Student: The target is a DUF2314 domain-containing protein from Gammaproteobacteria: MEYSIDEASKEIGKRVLVSIRIVYPNRDDEYDGFWGIIVSAHENGLLVKVEGGSEDEFEMIPPDLEFLQPAKYDFYQFKDNQIIENVDYEVYWSAADDPEYL

The starting antibody Fv, numbered sequentially along each chain, is: VH: QVELVQSGAEVKKPGESLKISCKGSGYNLLYARIGWVRQAPGKGLEWMGIISIRAGFTRYSPSFQGQVTISADKSISTAYLQWSSLKASDTAMYYCATESRVSKSLNYWGQGTLVTVSS VL: DIALTQPASVSGSPGQSITISCTGTSSDIGGGDYVSWYQQHPGKAPKLMIYDVSKRASGVSNRFSGSKSGNTASLTISGLQAEDEADYYCSSYDDSLNAIVFGGGTKLTVL

The predicted pose of the binder on its target:
Amino acid sequence: MEYSIDEASKEIGKRVLVSIRIVYPNRDDEYDGFWGIIVSAHENGLLVKVEGGSEDEFEMIPPDLEFLQPAKYDFYQFKDNQIIENVDYEVYWSAADDPEYL
Amino acid sequence: QVELVQSGAEVKKPGESLKISCKGSGYNLLYARIGWVRQAPGKGLEWMGIISIRAGFTRYSPSFQGQVTISADKSISTAYLQWSSLKASDTAMYYCATESRVSKSLNYWGQGTLVTVSS
Amino acid sequence: DIALTQPASVSGSPGQSITISCTGTSSDIGGGDYVSWYQQHPGKAPKLMIYDVSKRASGVSNRFSGSKSGNTASLTISGLQAEDEADYYCSSYDDSLNAIVFGGGTKLTVL
Repeated sequence: MEYSIDEASKEIGKRVLVSIRIVYPNRDDEYDGFWGIIVSAHENGLLVKVEGGSEDEFEMIPPDLEFLQPAKYDFYQFKDNQIIENVDYEVYWSAADDPEYL
Repeated sequence: QVELVQSGAEVKKPGESLKISCKGSGYNLLYARIGWVRQAPGKGLEWMGIISIRAGFTRYSPSFQGQVTISADKSISTAYLQWSSLKASDTAMYYCATESRVSKSLNYWGQGTLVTVSS
Repeated sequence: DIALTQPASVSGSPGQSITISCTGTSSDIGGGDYVSWYQQHPGKAPKLMIYDVSKRASGVSNRFSGSKSGNTASLTISGLQAEDEADYYCSSYDDSLNAIVFGGGTKLTVL
């Protein structure tokens, strides 16, 4: 699906679990992530209110709705001690998908 | 190799403004969380705050809220630390580092920018 | 106050094991598994050694290990070598402050 603010706005309220692969030329890959609720759509992506913390934090998913993959499981483990339920989408991307990295 | 390259050392007088920078070499900071850490001469490390560059979200340590401004320029993938009016007590080494959300760890560090503020 | 407490210095002989403690509260070390350890040689930036309490950063020797119990985290260095002589800082995430907090640092001397 082509990215537009109108189409992206339909995803507001959905819970996402995000994984990011950070690729380095001469080191092991690093993995980071977050989970939360899509709260708004913008030209540069989908703003996510990060869950699991004591204060509001925000992160952004890149402007590509193909990153939103239907969740496969009823629950997920985020870090050793967090269980996440009611995930609508798994989201994954890597730094290798960015031409400026190369 | 991931390297964060910081702007050069600064010698300033009290009351002057200053903006120092942190840029990735071999790493696009657009995907990064960048934390800033202060180390006064002969002292320990102090976390000042963080920016998530893509989201434009910043958070400050309570000790530094209102004392500095953390910002970024997405178009050149550069993070900044800025003072509007320097004090002698701002004399310190300032580091930028990539910060992991899941671990709350500072994974890769810049070389540091020495800021000296003296009257 | 909100600082993590470390001994000011520790020492050991080559080949020995040493442990550096880092004591906080239930709002930081006791509140989650966000303990990290950094090594800093004179004139250099800190280097991440341990994260998530016990995980070694990429390229870090298995002589370095971390653990925690309650509000106290520990860094253990076995088979002590001259190059281990440095300052060591612990850190954690303080949920009540929404901030990373550091210990005061420990100078390790290898005799």

All structures and binding effects here are inferred by computation, not observed in experiments.

Do VH R33Y and S52L together compromise binding relative to the starting design?

Tutor: Yes, they are predicted to compromise it severely. VH R33 in CDR-H1 forms a salt bridge with target E59, and VH S52 in CDR-H2 hydrogen bonds to the same glutamate. The mutant has no reliable pose. Removing both a positive charge and a small hydroxyl beside that carboxylate may be the cause, but neither edit can be blamed alone. The start remains the running best.

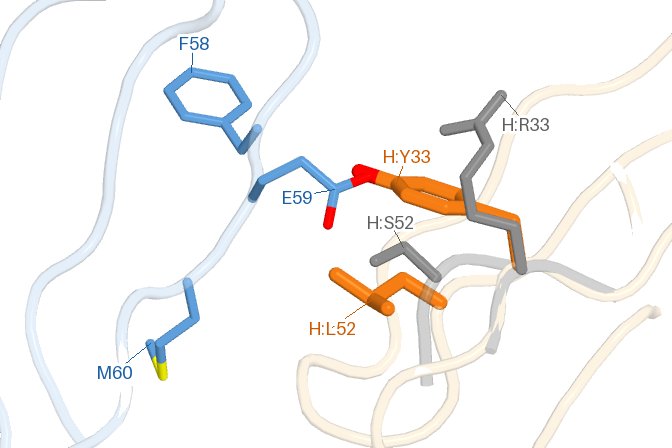
VH R33Y and S52L are overlaid on the earlier pose near target F58, E59 and M60, with old side chains gray, new ones orange and target residues blue. Throughout, dashed lines are the polar contacts of just the one model drawn; the description keeps to bonds found in a majority of the models.

Student: Would VH V102W likely compromise the binder's hold on the target?

Tutor: Yes, a weaker hold is expected. This CDR-H3 valine rests against target D32, G33 and F78, while its backbone hydrogen bonds to target D32 and K79. The tryptophan mutant cannot be placed with confidence, but its double ring may be too bulky for that space.

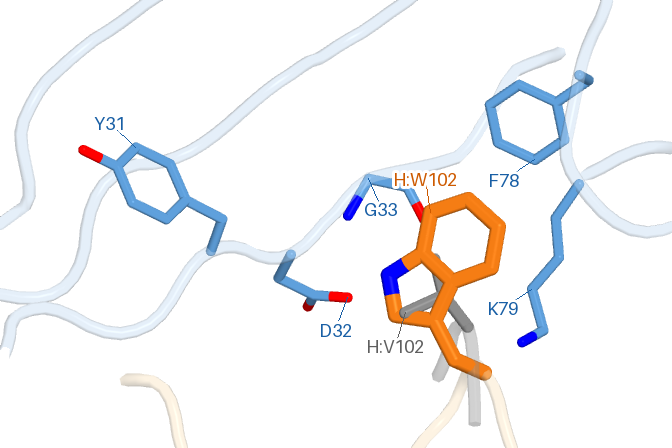
VH V102W is shown with target Y31, D32, G33, F78 and K79.

Student: Is VH S100V an upgrade over the running best?

Tutor: No, it's a predicted sideways move. Serine and valine alike only graze target E30 and D32 from CDR-H3, so there is probably little to gain or lose. Serine stays.

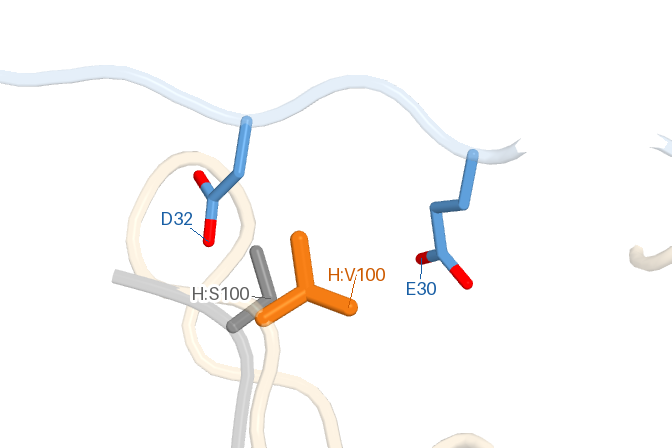
VH S100V appears beside target E30 and D32.

Student: How would binding shift if the binder took on VH R101Y?

Tutor: It is predicted to stay about level. In CDR-H3, VH R101 forms salt bridges with target E57 and E59 and lies against F34 and V50. Tyrosine loses the bridges but retains the latter contacts and a backbone hydrogen bond to target D32. Aromatic packing, plus a new backbone hydrogen bond from VH V2 to target R27, may compensate. The edit isn't kept.

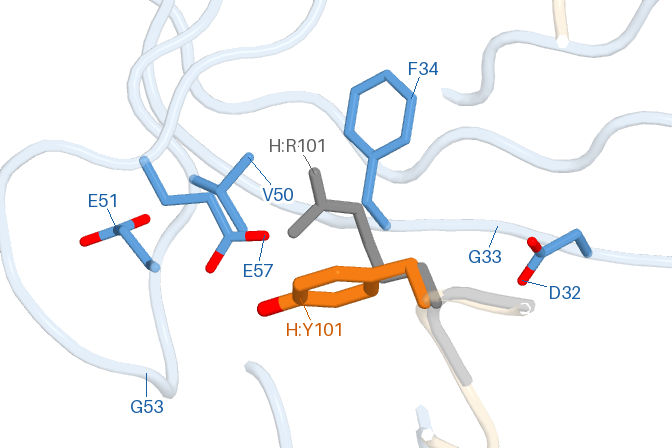
VH R101Y is drawn with target residues including D32, F34, V50 and E57.

Student: What verdict would you give VH Y27F with R101K?

Tutor: Very unfavourable; computed binding drops sharply. VH Y27 in CDR-H1 normally leans on target Y24, while VH R101 pairs with target E57 and E59. Both edits look conservative, yet no dependable pose emerges. Lysine keeps the charge that tyrosine loses harmlessly, so charge alone cannot explain this, and the two edits' effects can't be separated.

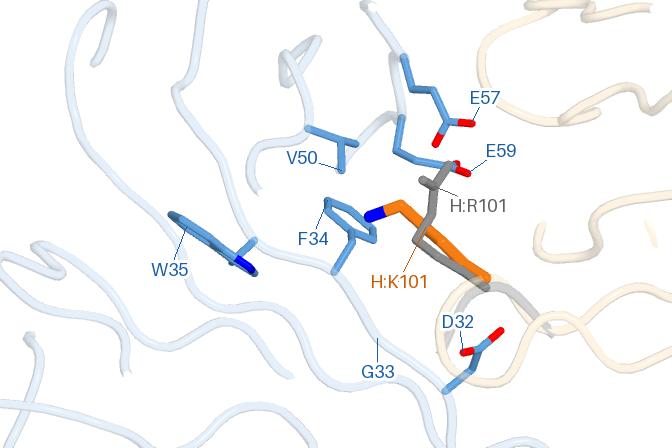
VH R101K is overlaid on the earlier pose near target D32, F34, E57 and E59.

Student: Does VH V102I compromise binding relative to the running best?

Tutor: No, it's a predicted improvement, and becomes the running best. Isoleucine preserves valine's backbone hydrogen bonds and its packing against target D32, G33 and F78. An extra carbon plausibly fills the space better without tryptophan's bulk. Elsewhere, VH L30 now meets target Y101, and VH R101 gains a salt bridge to target D32 while losing touch with V50.

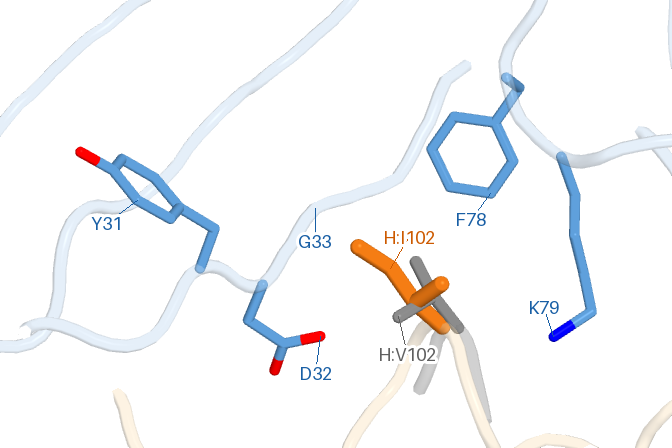
VH V102I is shown among target Y31, D32, G33, F78 and K79.

Student: With that isoleucine in place, would VH R101Y likely compromise the hold?

Tutor: Yes, the modelled hold loosens. The arginine now bridges target D32 and E59. Tyrosine keeps the packing and hydrogen bonds to E59, but cannot pair charges. VH S100 gains a hydrogen bond to target D32, while VH L30 loses target Y101. The arginine seems to matter more once it forms the D32 bridge, so an edit's effect can depend on its neighbours.

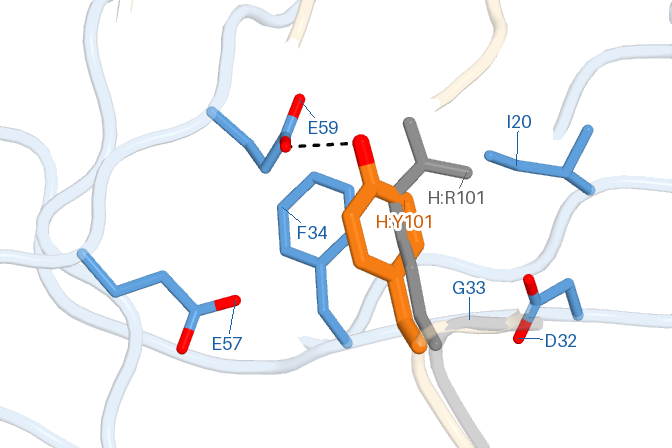
VH R101Y appears with target D32, G33, F34 and E59.

Student: Is VH R33H an upgrade for binding?

Tutor: No, it's computed to be a sideways move, so arginine stays. In the running best, VH R33 bridges target E57 and E59; histidine instead hydrogen bonds to target D32. VH R54 also shifts from target M60 to W93, and VH R59 and VL N98 pick up target S54. These new contacts may offset the lost bridges.

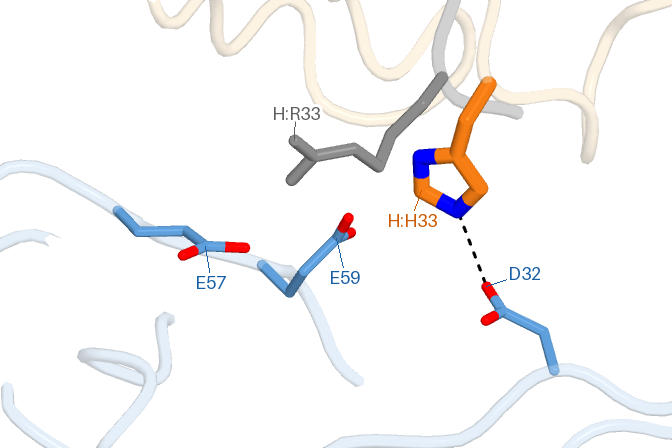
VH R33H is drawn beside target D32, E57 and E59.

Student: How would binding shift with VH Y27L and Y108E?

Tutor: It is expected to strengthen, and both edits join the running best. VH Y27 packs against target I22 and Y24, whereas leucine only brushes I22 and V23. In CDR-H3, VH Y108 contacts target Y24 and hydrogen bonds to R27 and E30; glutamate instead forms a salt bridge with that arginine. The charge pairing is chemically sensible, but neither edit can take the credit alone.

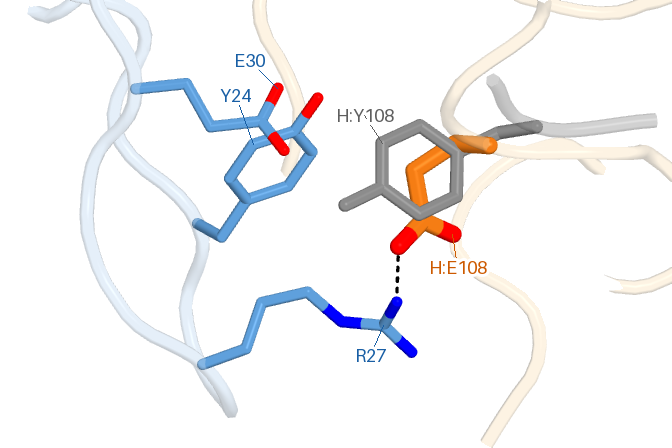
VH Y108E is shown with target Y24, R27 and E30.

Student: What's your verdict on VH L27I with N28Q?

Tutor: Strongly unfavourable; predicted binding falls a long way. VH L27 lightly touches target I22 and V23, and VH N28 sits against target Y101. In the mutant, isoleucine moves to target A95 and A96, and glutamine to target I22 and Y24. That suggests CDR-H1 rearranges, perhaps because branching near the backbone or a longer amide suits the loop poorly.

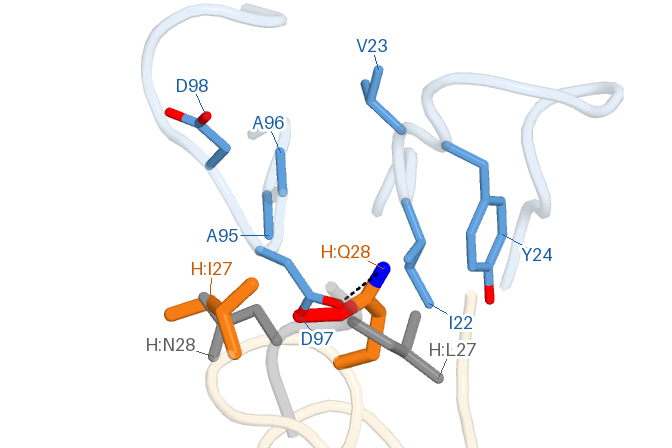
VH L27I and N28Q appear with target I22, Y24, A95 and A96.

Student: Does VH R101H compromise binding relative to the running best?

Tutor: Yes, it's predicted to. Histidine retains the backbone hydrogen bond to target D32, touches F34 and V50, and hydrogen bonds to E59, but arginine's salt bridges to D32 and E59 disappear. VH Y31 also loses target A95. As with tyrosine alongside VH I102, a mostly neutral ring seems a poorer match for this acidic patch.

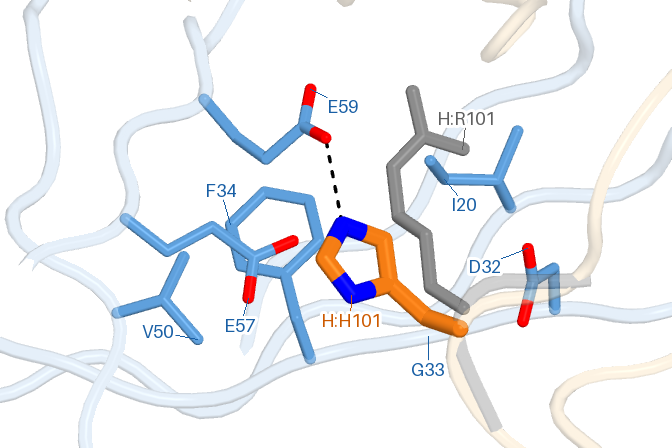
VH R101H is drawn among target D32, F34, V50 and E59.

Student: Would VH R54A likely compromise the binder's hold?

Tutor: Unlikely; the modelled hold tightens, making this the running best. The CDR-H2 arginine hydrogen bonds to the backbone of target N44 and rests on M60. Alanine still touches M60 and bonds to N44 through its own backbone. VH Y31 trades target A95 for M60, VH N28 reaches target L102, and VH R59 gains a salt bridge to target E55. Trimming the long side chain may let its neighbours settle closer.

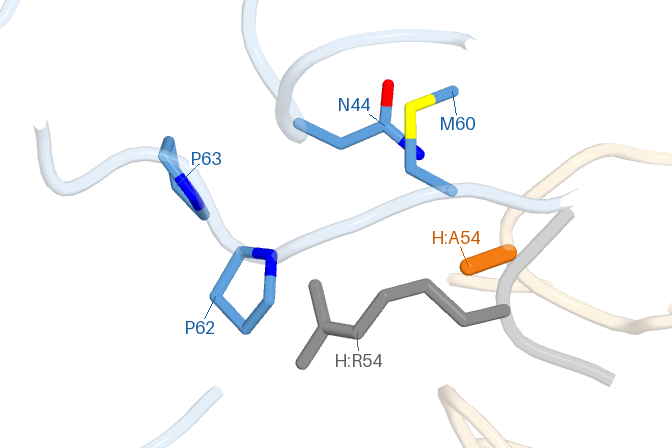
VH R54A is shown beside target N44, M60, P62 and P63.

Student: Is VH R33G with E99R an upgrade?

Tutor: No, it's a large predicted downgrade, with no trustworthy pose. VH R33 bridges target E57 and E59, while VH E99 in CDR-H3 hardly reaches target D32. Unlike histidine, glycine offers no replacement side chain and may loosen the loop. The incoming arginine could also crowd CDR-H3, so either edit might be responsible.

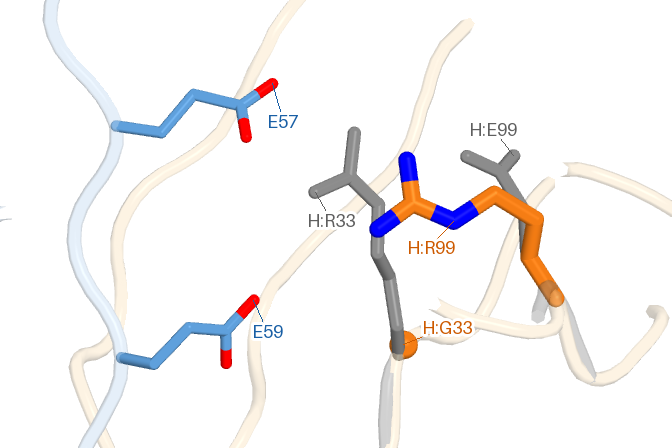
VH R33G and E99R are overlaid on the earlier pose near target E57 and E59.

Student: How would binding shift if the binder took on VH R59K?

Tutor: It is expected to hold steady. From CDR-H2, arginine forms salt bridges with target E55 and E57 and hydrogen bonds to the backbone of D56. Lysine keeps only the E57 bridge, which suggests that a positive charge there suffices. Arginine is retained.

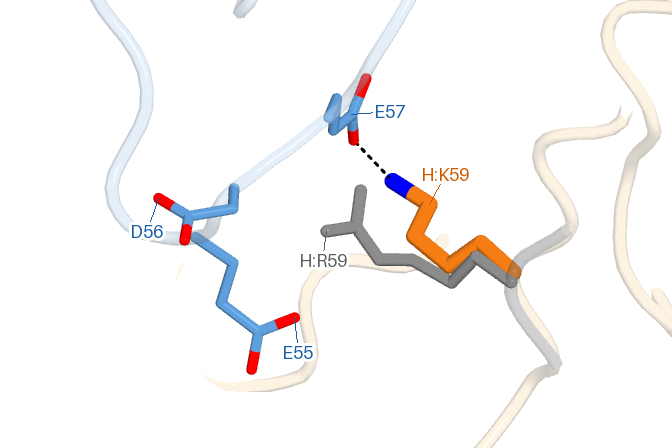
VH R59K appears with target E55, D56 and E57.

Student: What verdict would you give VH R59K combined with E108K?

Tutor: Neutral; computed binding is flat, and neither edit is kept. VH K59 again bridges only target E57. VH E108 pairs with target R27 but sits near the like-charged E30; lysine loses that bridge and has its own like-charged neighbour in R27. Both side chains touch target Y24. With mixed charges nearby, the salt bridge at VH 108 appears dispensable.

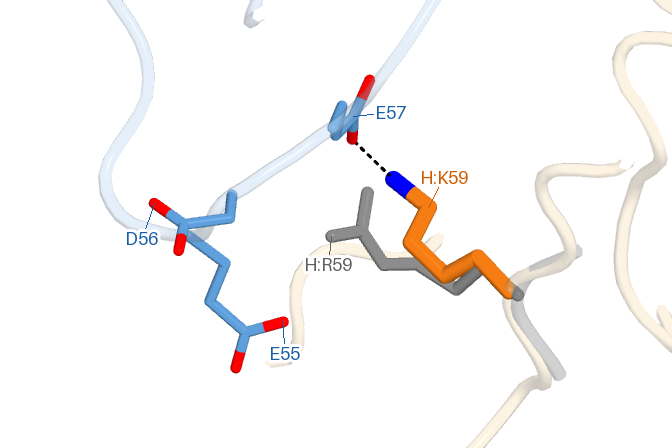
VH R59K is drawn next to target E55, D56 and E57.

Student: Which design comes out best overall?

Tutor: The one carrying VH Y27L, R54A, V102I and Y108E, which has a confidently modelled interface and is predicted to bind far better than the start: VH: QVELVQSGAEVKKPGESLKISCKGSGLNLLYARIGWVRQAPGKGLEWMGIISIAAGFTRYSPSFQGQVTISADKSISTAYLQWSSLKASDTAMYYCATESRISKSLNEWGQGTLVTVSS VL: DIALTQPASVSGSPGQSITISCTGTSSDIGGGDYVSWYQQHPGKAPKLMIYDVSKRASGVSNRFSGSKSGNTASLTISGLQAEDEADYYCSSYDDSLNAIVFGGGTKLTVL

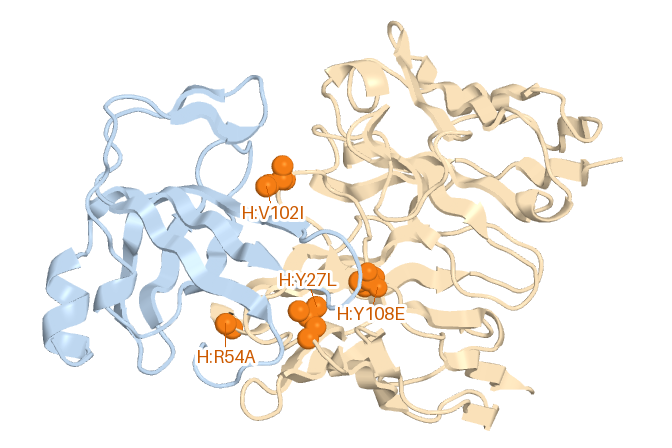
The whole final complex shows the target in pale blue and the binder in pale orange, with side chains that differ from the start as orange spheres.

Student: What does this target want from a binder?

Tutor: The predictions favour positive charges and hydrogen bond donors facing target D32, E55, E57 and E59, supplied by VH R33, S52, R59 and R101. Histidine is tolerated at VH 33 and lysine at VH 59. At VH 102 they favour a medium aliphatic side chain, isoleucine, against target G33 and F78, and alongside it arginine at VH 101. Small alanine suits VH 54 beside target M60. VH L27 and E108 are favoured as a pair, though 108 seems to accept either charge.

VH Y31 against target M60, P62 and W93, VH F57 against target F58, and VL D52 paired with target K79 also support the modelled interface, but no mutant tests them.

The predictions argue against tryptophan at VH 102, and against tyrosine or histidine at VH 101 once I102 is present. They strongly disfavour the VH pairs R33Y with S52L, R33G with E99R, Y27F with R101K, and L27I with N28Q, however conservative the last two look.